# Designing a minibinder for a Corynebacterium DUF5071 domain-containing protein

Target sequence: MIFPDITEVQECFRAGDDAKLLDVFQRFISSDEWPTKCYEWGEENAEEYSAFIQHIVPLLPPSTPMEVVLILCEDYLLELVYLPNSIDIGVKVLVDFWNRKRAVEDESMVRMLSAFLMHPDGEHVVETIQRATGGLTEQLGIN

Starting binder: SDEEFYKRFKILFRKLSRIDDTLKKLQKENPDKAEYIQGLRPYVGKKVYQYSKRYSKYMKEKDEEALYDLFDEMEELIEEMLEIIEELKQ

Backbone model:
Amino acid sequence: MIFPDITEVQECFRAGDDAKLLDVFQRFISSDEWPTKCYEWGEENAEEYSAFIQHIVPLLPPSTPMEVVLILCEDYLLELVYLPNSIDIGVKVLVDFWNRKRAVEDESMVRMLSAFLMHPDGEHVVETIQRATGGLTEQLGIN
Amino acid sequence: SDEEFYKRFKILFRKLSRIDDTLKKLQKENPDKAEYIQGLRPYVGKKVYQYSKRYSKYMKEKDEEALYDLFDEMEELIEEMLEIIEELKQ
């Protein structure tokens, strides 16, 4: 019922307290409104949101639901496609979760791949993912 | 401008993403329609993937006419899917 607000997540991130940040974030994502709040953060401050995603995604436990990671990465790619290294981080996250969480919905993966293709280097990004996953687009049936 | 094309594609992409979210919710809420909805989601996903590939290509080529045609196609799919969603809610 009482969930942390996005401002508490932001404050923990800015303070550099990773243990507190993870605790607050996990409680924050228990609400129904967390994807909207993250989206708004990325619209208002794309550079800070990029830094937040790059920081928190490697810290997430392997048990983190794939949908949480995909939502974070989709917002990241849509808002941050022009920032340096944003694609490499997103690719790593996608490949790591695909290789470990093959039971995750195919449609979520297709959306993530589609977001990568918007990047000016999108064809190279997809080729990199293909090599790292052993043919993800063929496995998803999207050619 | 390139910024305006990106903004337009982003808006349309998000509308299609919300359509998939709605289909996922409807699938959970309507077990009797779940198989049909399971077919719809891959159809939409394949279209969005192809739209994204075309967007990237047309931006590199600076083919504005193709970009406007692409946006029209995306709008048409959005309208089609919203009609289907309306029917599924009944």

All structures and outcomes here come from comparing computed models, not from measurements.

## Step 1: Y49M and S52R

Binder Tyr49 rests against target Leu113, Leu117 and Ile142, while binder Ser52 hydrogen-bonds to the target's Ser114 backbone. What happens when both change?

Prediction: The variant scores far below the start, which remains the working design. No reliable pose emerges. Losing the ring, crowding a small site with arginine, or both may be responsible.

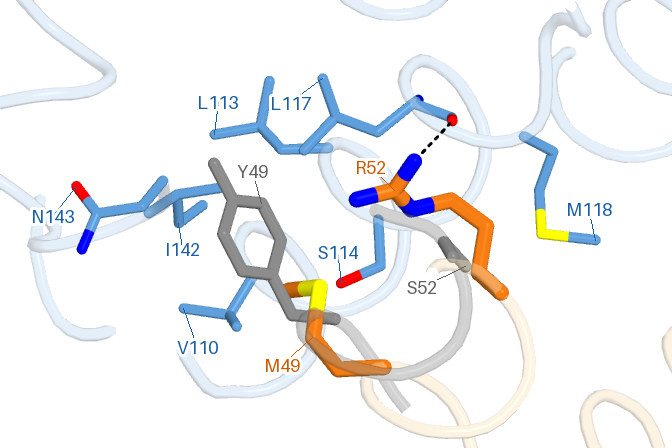
Y49M and S52R near target Leu113, Ser114, Leu117 and Ile142, with old side chains gray, new ones orange and target residues blue. Each close-up shows one of several predicted models, with close polar atoms joined by dashes; the discussion ignores those that don't recur across predictions.

## Step 2: P42R

Binder Pro42 sits against target Glu107. How does a positive side chain fare here?

Prediction: It scores about level with the working design and is not kept. The arginine only grazes Glu107, so the opposite charges apparently add little, although binder Gln38 gains a hydrogen bond to that glutamate.

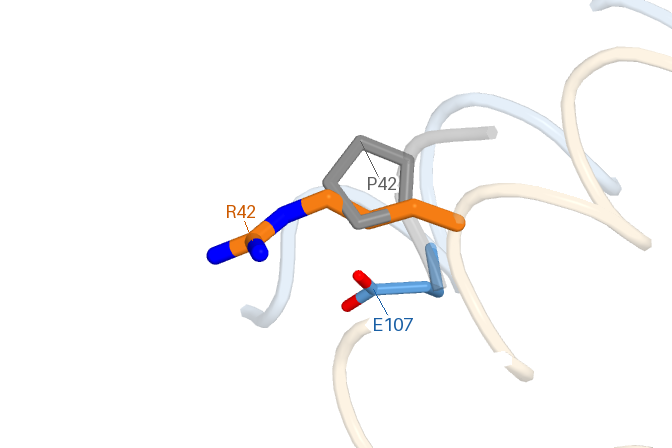
P42R beside target Glu107.

## Step 3: Y6I and G45V

In the binder's first helix, Tyr6 hydrogen-bonds to the target's Leu78 backbone and touches its Val81, Tyr82 and Met118. In the second, Gly45 scarcely reaches target Val110. What do branched side chains do?

Prediction: The pair scores above the working design and is carried forward. Ile6 retains contact with target Tyr82, while Val45 meets target Glu107, Val110 and Arg111. Valine plausibly fills a gap, though neither substitution is tested alone.

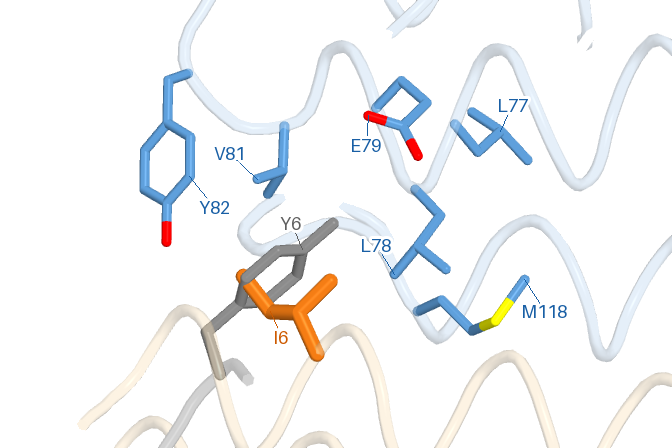
Y6I near target Leu78, Val81, Tyr82 and Met118.

## Step 4: R14I

Binder Arg14 forms a salt bridge with target Asp75. What if it becomes nonpolar?

Prediction: The result is essentially unchanged, and Arg14 stays. Isoleucine leans on target Leu78, perhaps offsetting the lost charge pair with hydrophobic contact.

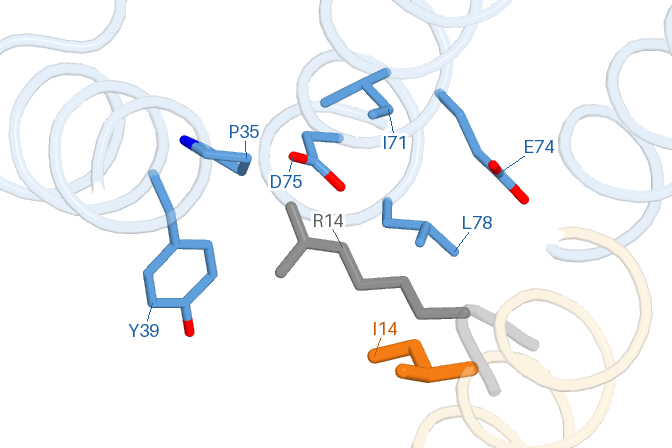
R14I near target Tyr39, Asp75 and Leu78.

## Step 5: P42E and V45G

Binder Pro42 now just brushes target Glu107, while binder Val45 contacts target Glu107, Val110 and Arg111. How do glutamate and glycine compare?

Prediction: They score below the working design and are dropped. Glu42 puts negative charge near target Glu107, and glycine gives up the valine's packing. Either repulsion or the reopened gap could explain the decline.

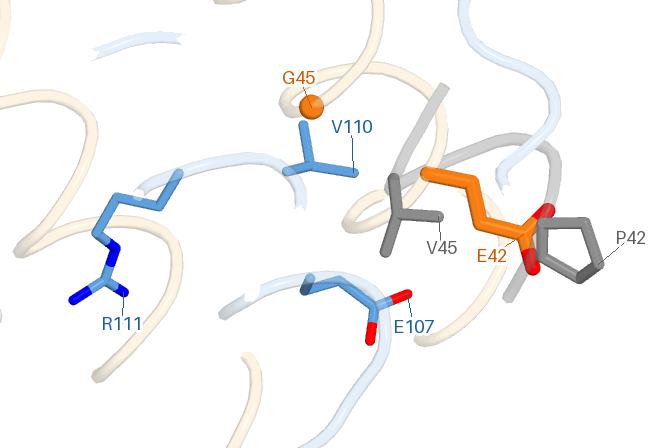
V45G and P42E near target Glu107, Val110 and Arg111.

## Step 6: E3D and K46R

Binder Glu3 lightly touches target Tyr82, and binder Lys46 skims target Leu140, Gly141 and Ile142. Do substitutions that preserve charge matter here?

Prediction: The variant roughly ties with the working design, which stands. Both side chains remain peripheral, probably explaining the tie, though binder Lys53 gains a hydrogen bond to the target's Asn143 backbone.

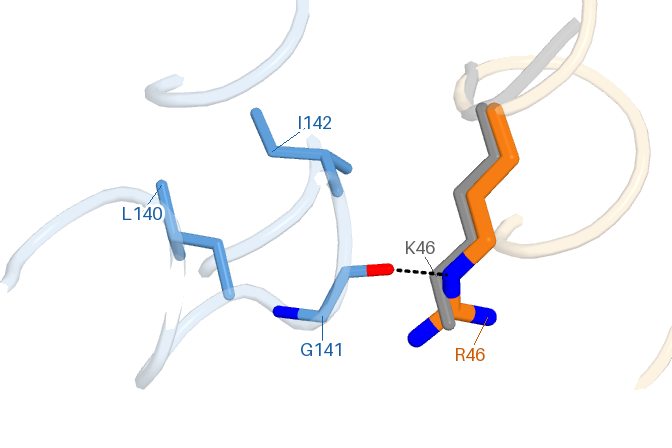
K46R near target Leu140, Gly141 and Ile142, with the old binder overlaid on the new pose.

## Step 7: F9I and Y49Q

Binder Phe9 touches target Met118, and binder Tyr49 lies against target Ser114, Leu117 and Ile142. What follows from replacing both rings?

Prediction: This pair scores far below the working design and is discarded. The binder cannot be placed with confidence. Smaller side chains may cover these largely nonpolar surfaces poorly, but their separate effects are unknown.

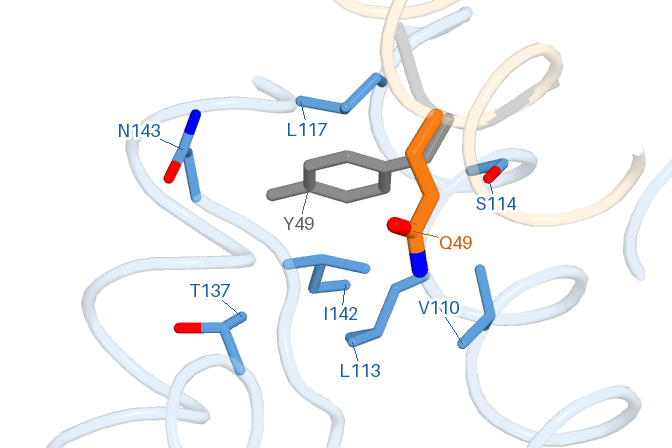
Y49Q overlaid on the earlier pose, near target Leu113, Ser114, Leu117 and Ile142.

## Step 8: I6Y and S17D

Binder Ile6 contacts target Tyr82, and binder Ser17 hydrogen-bonds to target Glu74. What comes of restoring tyrosine while adding an acid?

Prediction: The two designs score about the same, so neither substitution is kept. Tyr6 regains its bond to the target's Leu78 backbone. Asp17 forms a salt bridge with target Arg111 but lies near target Glu74, so attraction and repulsion may cancel.

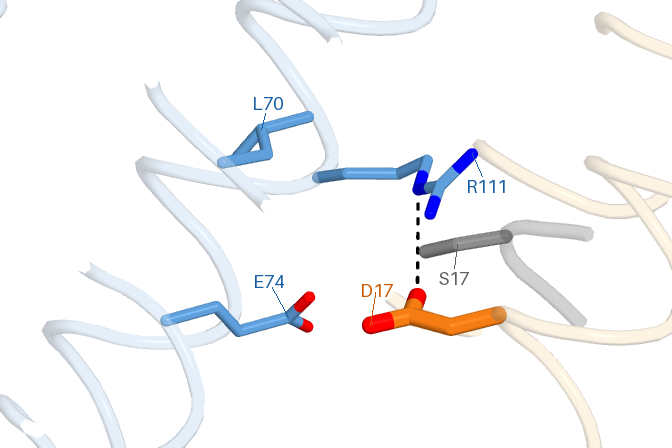
S17D near target Leu70, Glu74 and Arg111.

## Step 9: K7W

Binder Lys7 makes no consistent contact with the target. Does a large aromatic ring change anything?

Prediction: Tryptophan scores on a par with lysine, which stays. It finds no lasting partner either, suggesting that this position lies outside the interface.

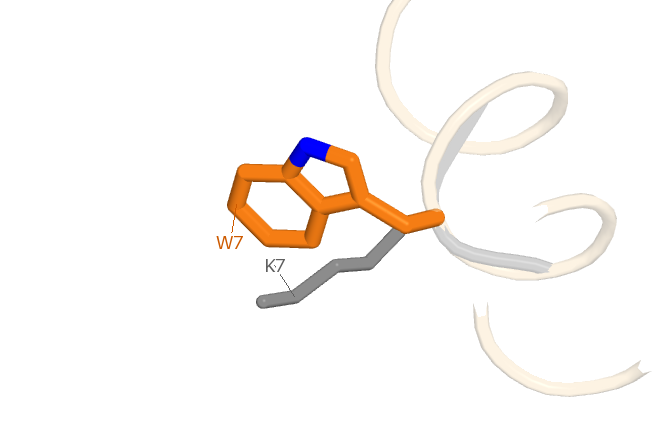
K7W with the old binder overlaid on the new pose and no target residue close enough to draw.

## Step 10: D20R and Y49R

Binder Asp20 pairs with target Arg111, while binder Tyr49 covers target Ser114, Leu117 and Ile142. How does arginine fare at both sites?

Prediction: Scoring far below the working design, the variant is set aside. It has no dependable pose. Arg20 might repel target Arg111, and Arg49 would bring charge to a nonpolar patch.

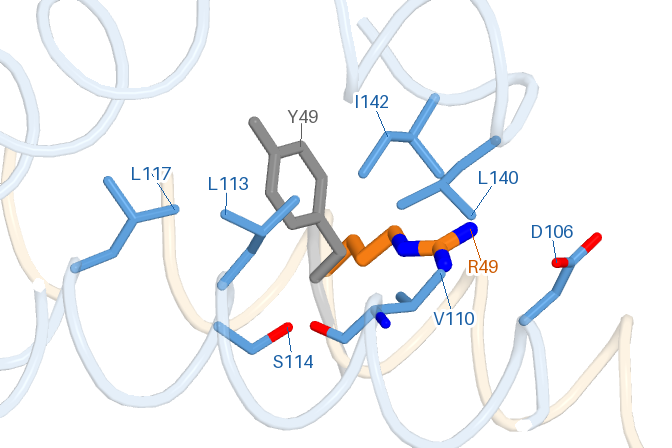
Y49R overlaid on the earlier pose, near target Leu113, Leu117 and Ile142.

## Step 11: R18M and D21E

Binder Arg18 has no stable target partner, and binder Asp21 forms a salt bridge with target Arg111. What do methionine and a longer acid do?

Prediction: Together they score above the working design, and both are adopted. Met18 settles against target Pro35, Thr36 and Tyr39. Glu21 keeps the salt bridge and also reaches target Pro35 and Ile71. The first helix's broader footprint probably accounts for the gain.

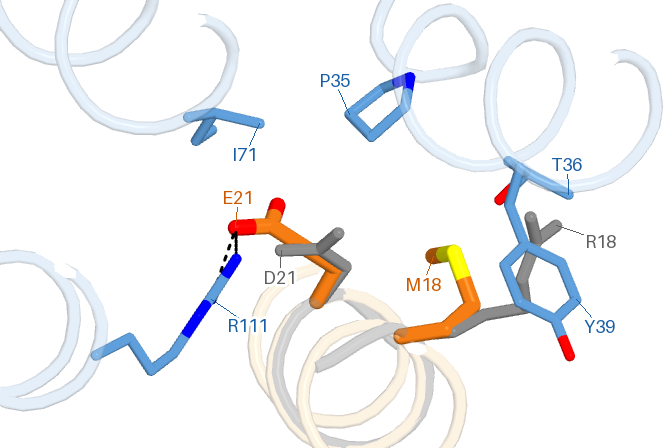
R18M and D21E near target Pro35, Thr36, Tyr39, Ile71 and Arg111, with the old binder overlaid on the new pose.

## Step 12: R14Y and D20N

Binder Arg14 now touches target Tyr39 and Leu78 and bridges to target Glu43 and Asp75. Binder Asp20 pairs with target Arg111. What if both become neutral?

Prediction: The result is far below the working design, so both charges stay. Tyr14 merely rests on target Asp75, Asn20 hardly reaches target Arg111, and binder Met18 loses target Thr36 and Tyr39. Removing the salt bridges together may loosen the first helix's fit.

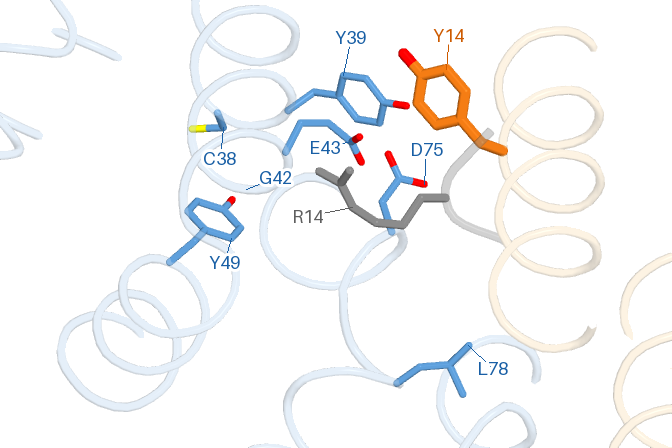
R14Y near target Tyr39, Glu43, Asp75 and Leu78.

## Step 13: M18K

Binder Met18 lies against target Pro35, Thr36 and Tyr39. How does lysine, similarly long but charged, compare?

Prediction: Lysine scores below methionine, which is retained. It still reaches target Thr36 and Tyr39 but loses Pro35, suggesting that this patch prefers a nonpolar partner.

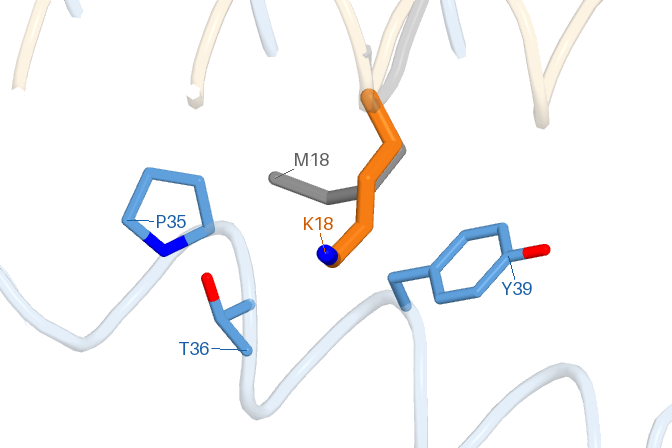
M18K beside target Pro35, Thr36 and Tyr39.

## Step 14: E21I and S52Y

Binder Glu21 contacts target Pro35, Ile71 and Arg111, and binder Ser52 bonds to the target's Ser114 backbone. What do more hydrophobic residues bring?

Prediction: They score far below the working design and are not kept. With no trustworthy pose, the cause is uncertain. Isoleucine cannot form a salt bridge, and tyrosine may be too bulky for serine's place.

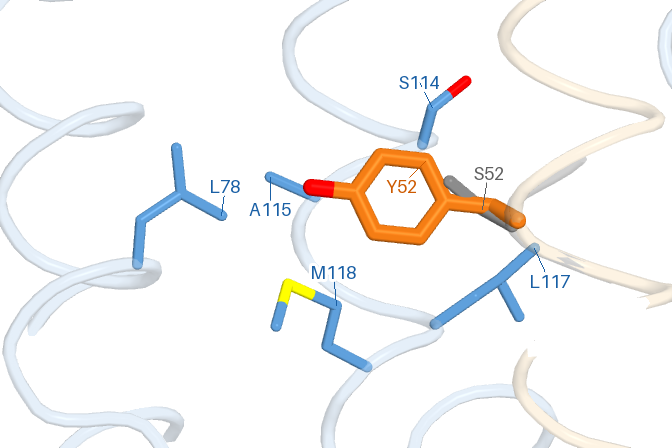
S52Y near target Ser114, Ala115, Leu117 and Met118.

## Step 15: K15E and K25E

Binder Lys15 grazes target Tyr39, and binder Lys25 forms a salt bridge with target Glu33. What does reversing both charges do?

Prediction: The reversal scores below the working design, so the lysines remain. Neither glutamate holds a target contact, and binder Lys10 loses its bridge to target Glu79. Extra negative charge probably suits this acidic region poorly.

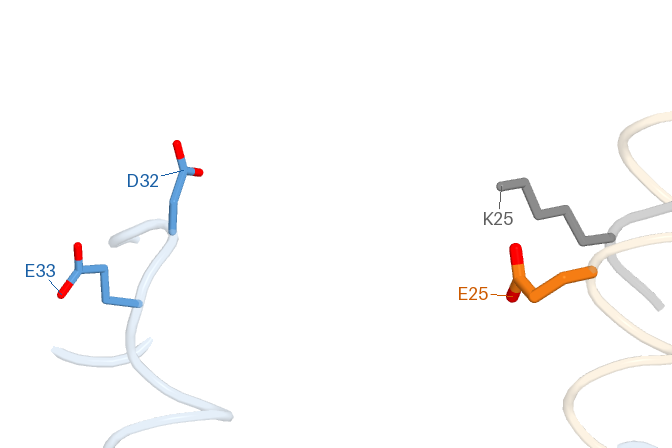
K25E near target Asp32 and Glu33.

## Step 16: E21D and R41F

Binder Glu21 pairs with target Arg111, and binder Arg41 with target Glu105 and Glu107. How do a shorter acid and an aromatic ring fare?

Prediction: This variant lands far below the working design and is dropped. Neither new residue keeps steady contact with the target. Asp21 reaches target Arg111 in earlier designs, so shortening alone seems an incomplete explanation, and losing the Arg41 bridges may contribute.

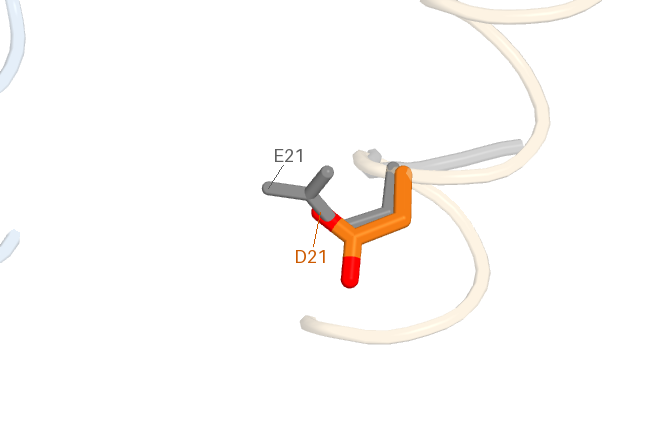
E21D with the old binder overlaid on the new pose and no target residue near enough to show.

## Step 17: Y55I

Binder Tyr55, in the second helix, touches target Met118. What happens with a smaller, aliphatic side chain?

Prediction: Isoleucine scores above tyrosine and joins the working design. It still touches Met118, which binder Ile6 now also reaches. Binder Arg14 gains a bond to the target's Cys38 backbone and contact with the target's own Tyr49, while binder Lys24 and Arg41 lose salt bridges. The binder may sit differently, but the local contacts do not explain the gain.

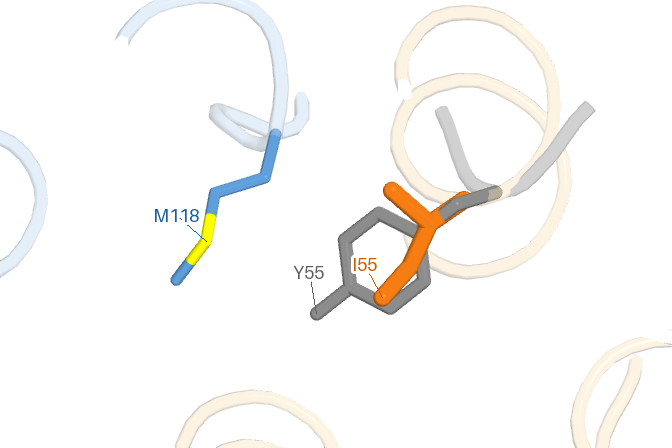
Y55I beside target Met118.

## Step 18: S1M and S17N

Binder Ser1 has no regular target contact, while binder Ser17 hydrogen-bonds to target Glu74. What does enlarging both do?

Prediction: The pair scores far below the working design, and both serines stay. Asn17 bonds to target Arg111 instead, and binder Ile6 and Phe9 lose target Met118. Position 17 is the likelier cause, though it is not isolated. Similarly sized aspartate is tolerated in step 8, perhaps because its salt bridge compensates for the lost hydrogen bond.

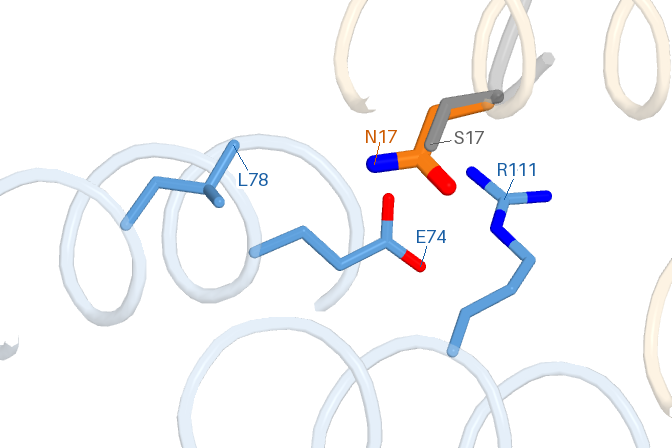
S17N near target Glu74, Leu78 and Arg111.

## The resulting design

The best design comes from step 17 and carries Y6I, R18M, D21E, G45V and Y55I. It scores far above the start, with a confidently predicted interface.

Final binder: SDEEFIKRFKILFRKLSMIDETLKKLQKENPDKAEYIQGLRPYVVKKVYQYSKRISKYMKEKDEEALYDLFDEMEELIEEMLEIIEELKQ

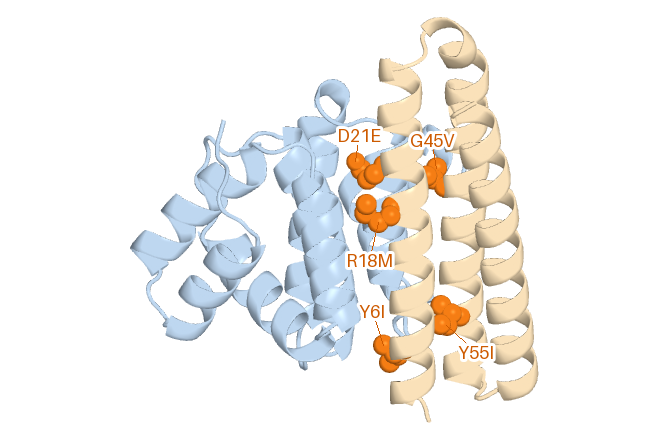
The whole final complex, with the target pale blue, the binder pale orange and side chains that differ from the start as orange spheres.

## What this target wants from a binder

The predictions favor nonpolar packing from both helices, supported by matched charges. On the binder's first helix, that means methionine at 18 against target Pro35, Thr36 and Tyr39, and acids at 20 and 21 facing target Arg111. Binder Ser17 bonds to target Glu74, while binder Lys10 and Arg14 pair with target Glu79 and Asp75, although isoleucine is tolerated at 14 in an earlier design. Binder Phe13, never varied, covers target Leu78 and Ala115.

On the second helix, the models favor valine at 45 against target Val110, tyrosine at 49 over target Leu113, Leu117 and Ile142, and a small hydrogen-bonding residue at 52 beside target Ser114. Binder Arg41 supplies a positive partner for target Glu105. Isoleucine is preferred to tyrosine at 55, where it joins binder Ile6 and Phe9 around target Met118.

The predictions discourage replacing binder Tyr49, adding bulk at 52, placing lysine at 18 or asparagine at 17, and removing or reversing several paired charges at once. Of these preferences, only those at 18 and 55 rest on single substitutions; the others are inferred from paired changes and modelled contacts.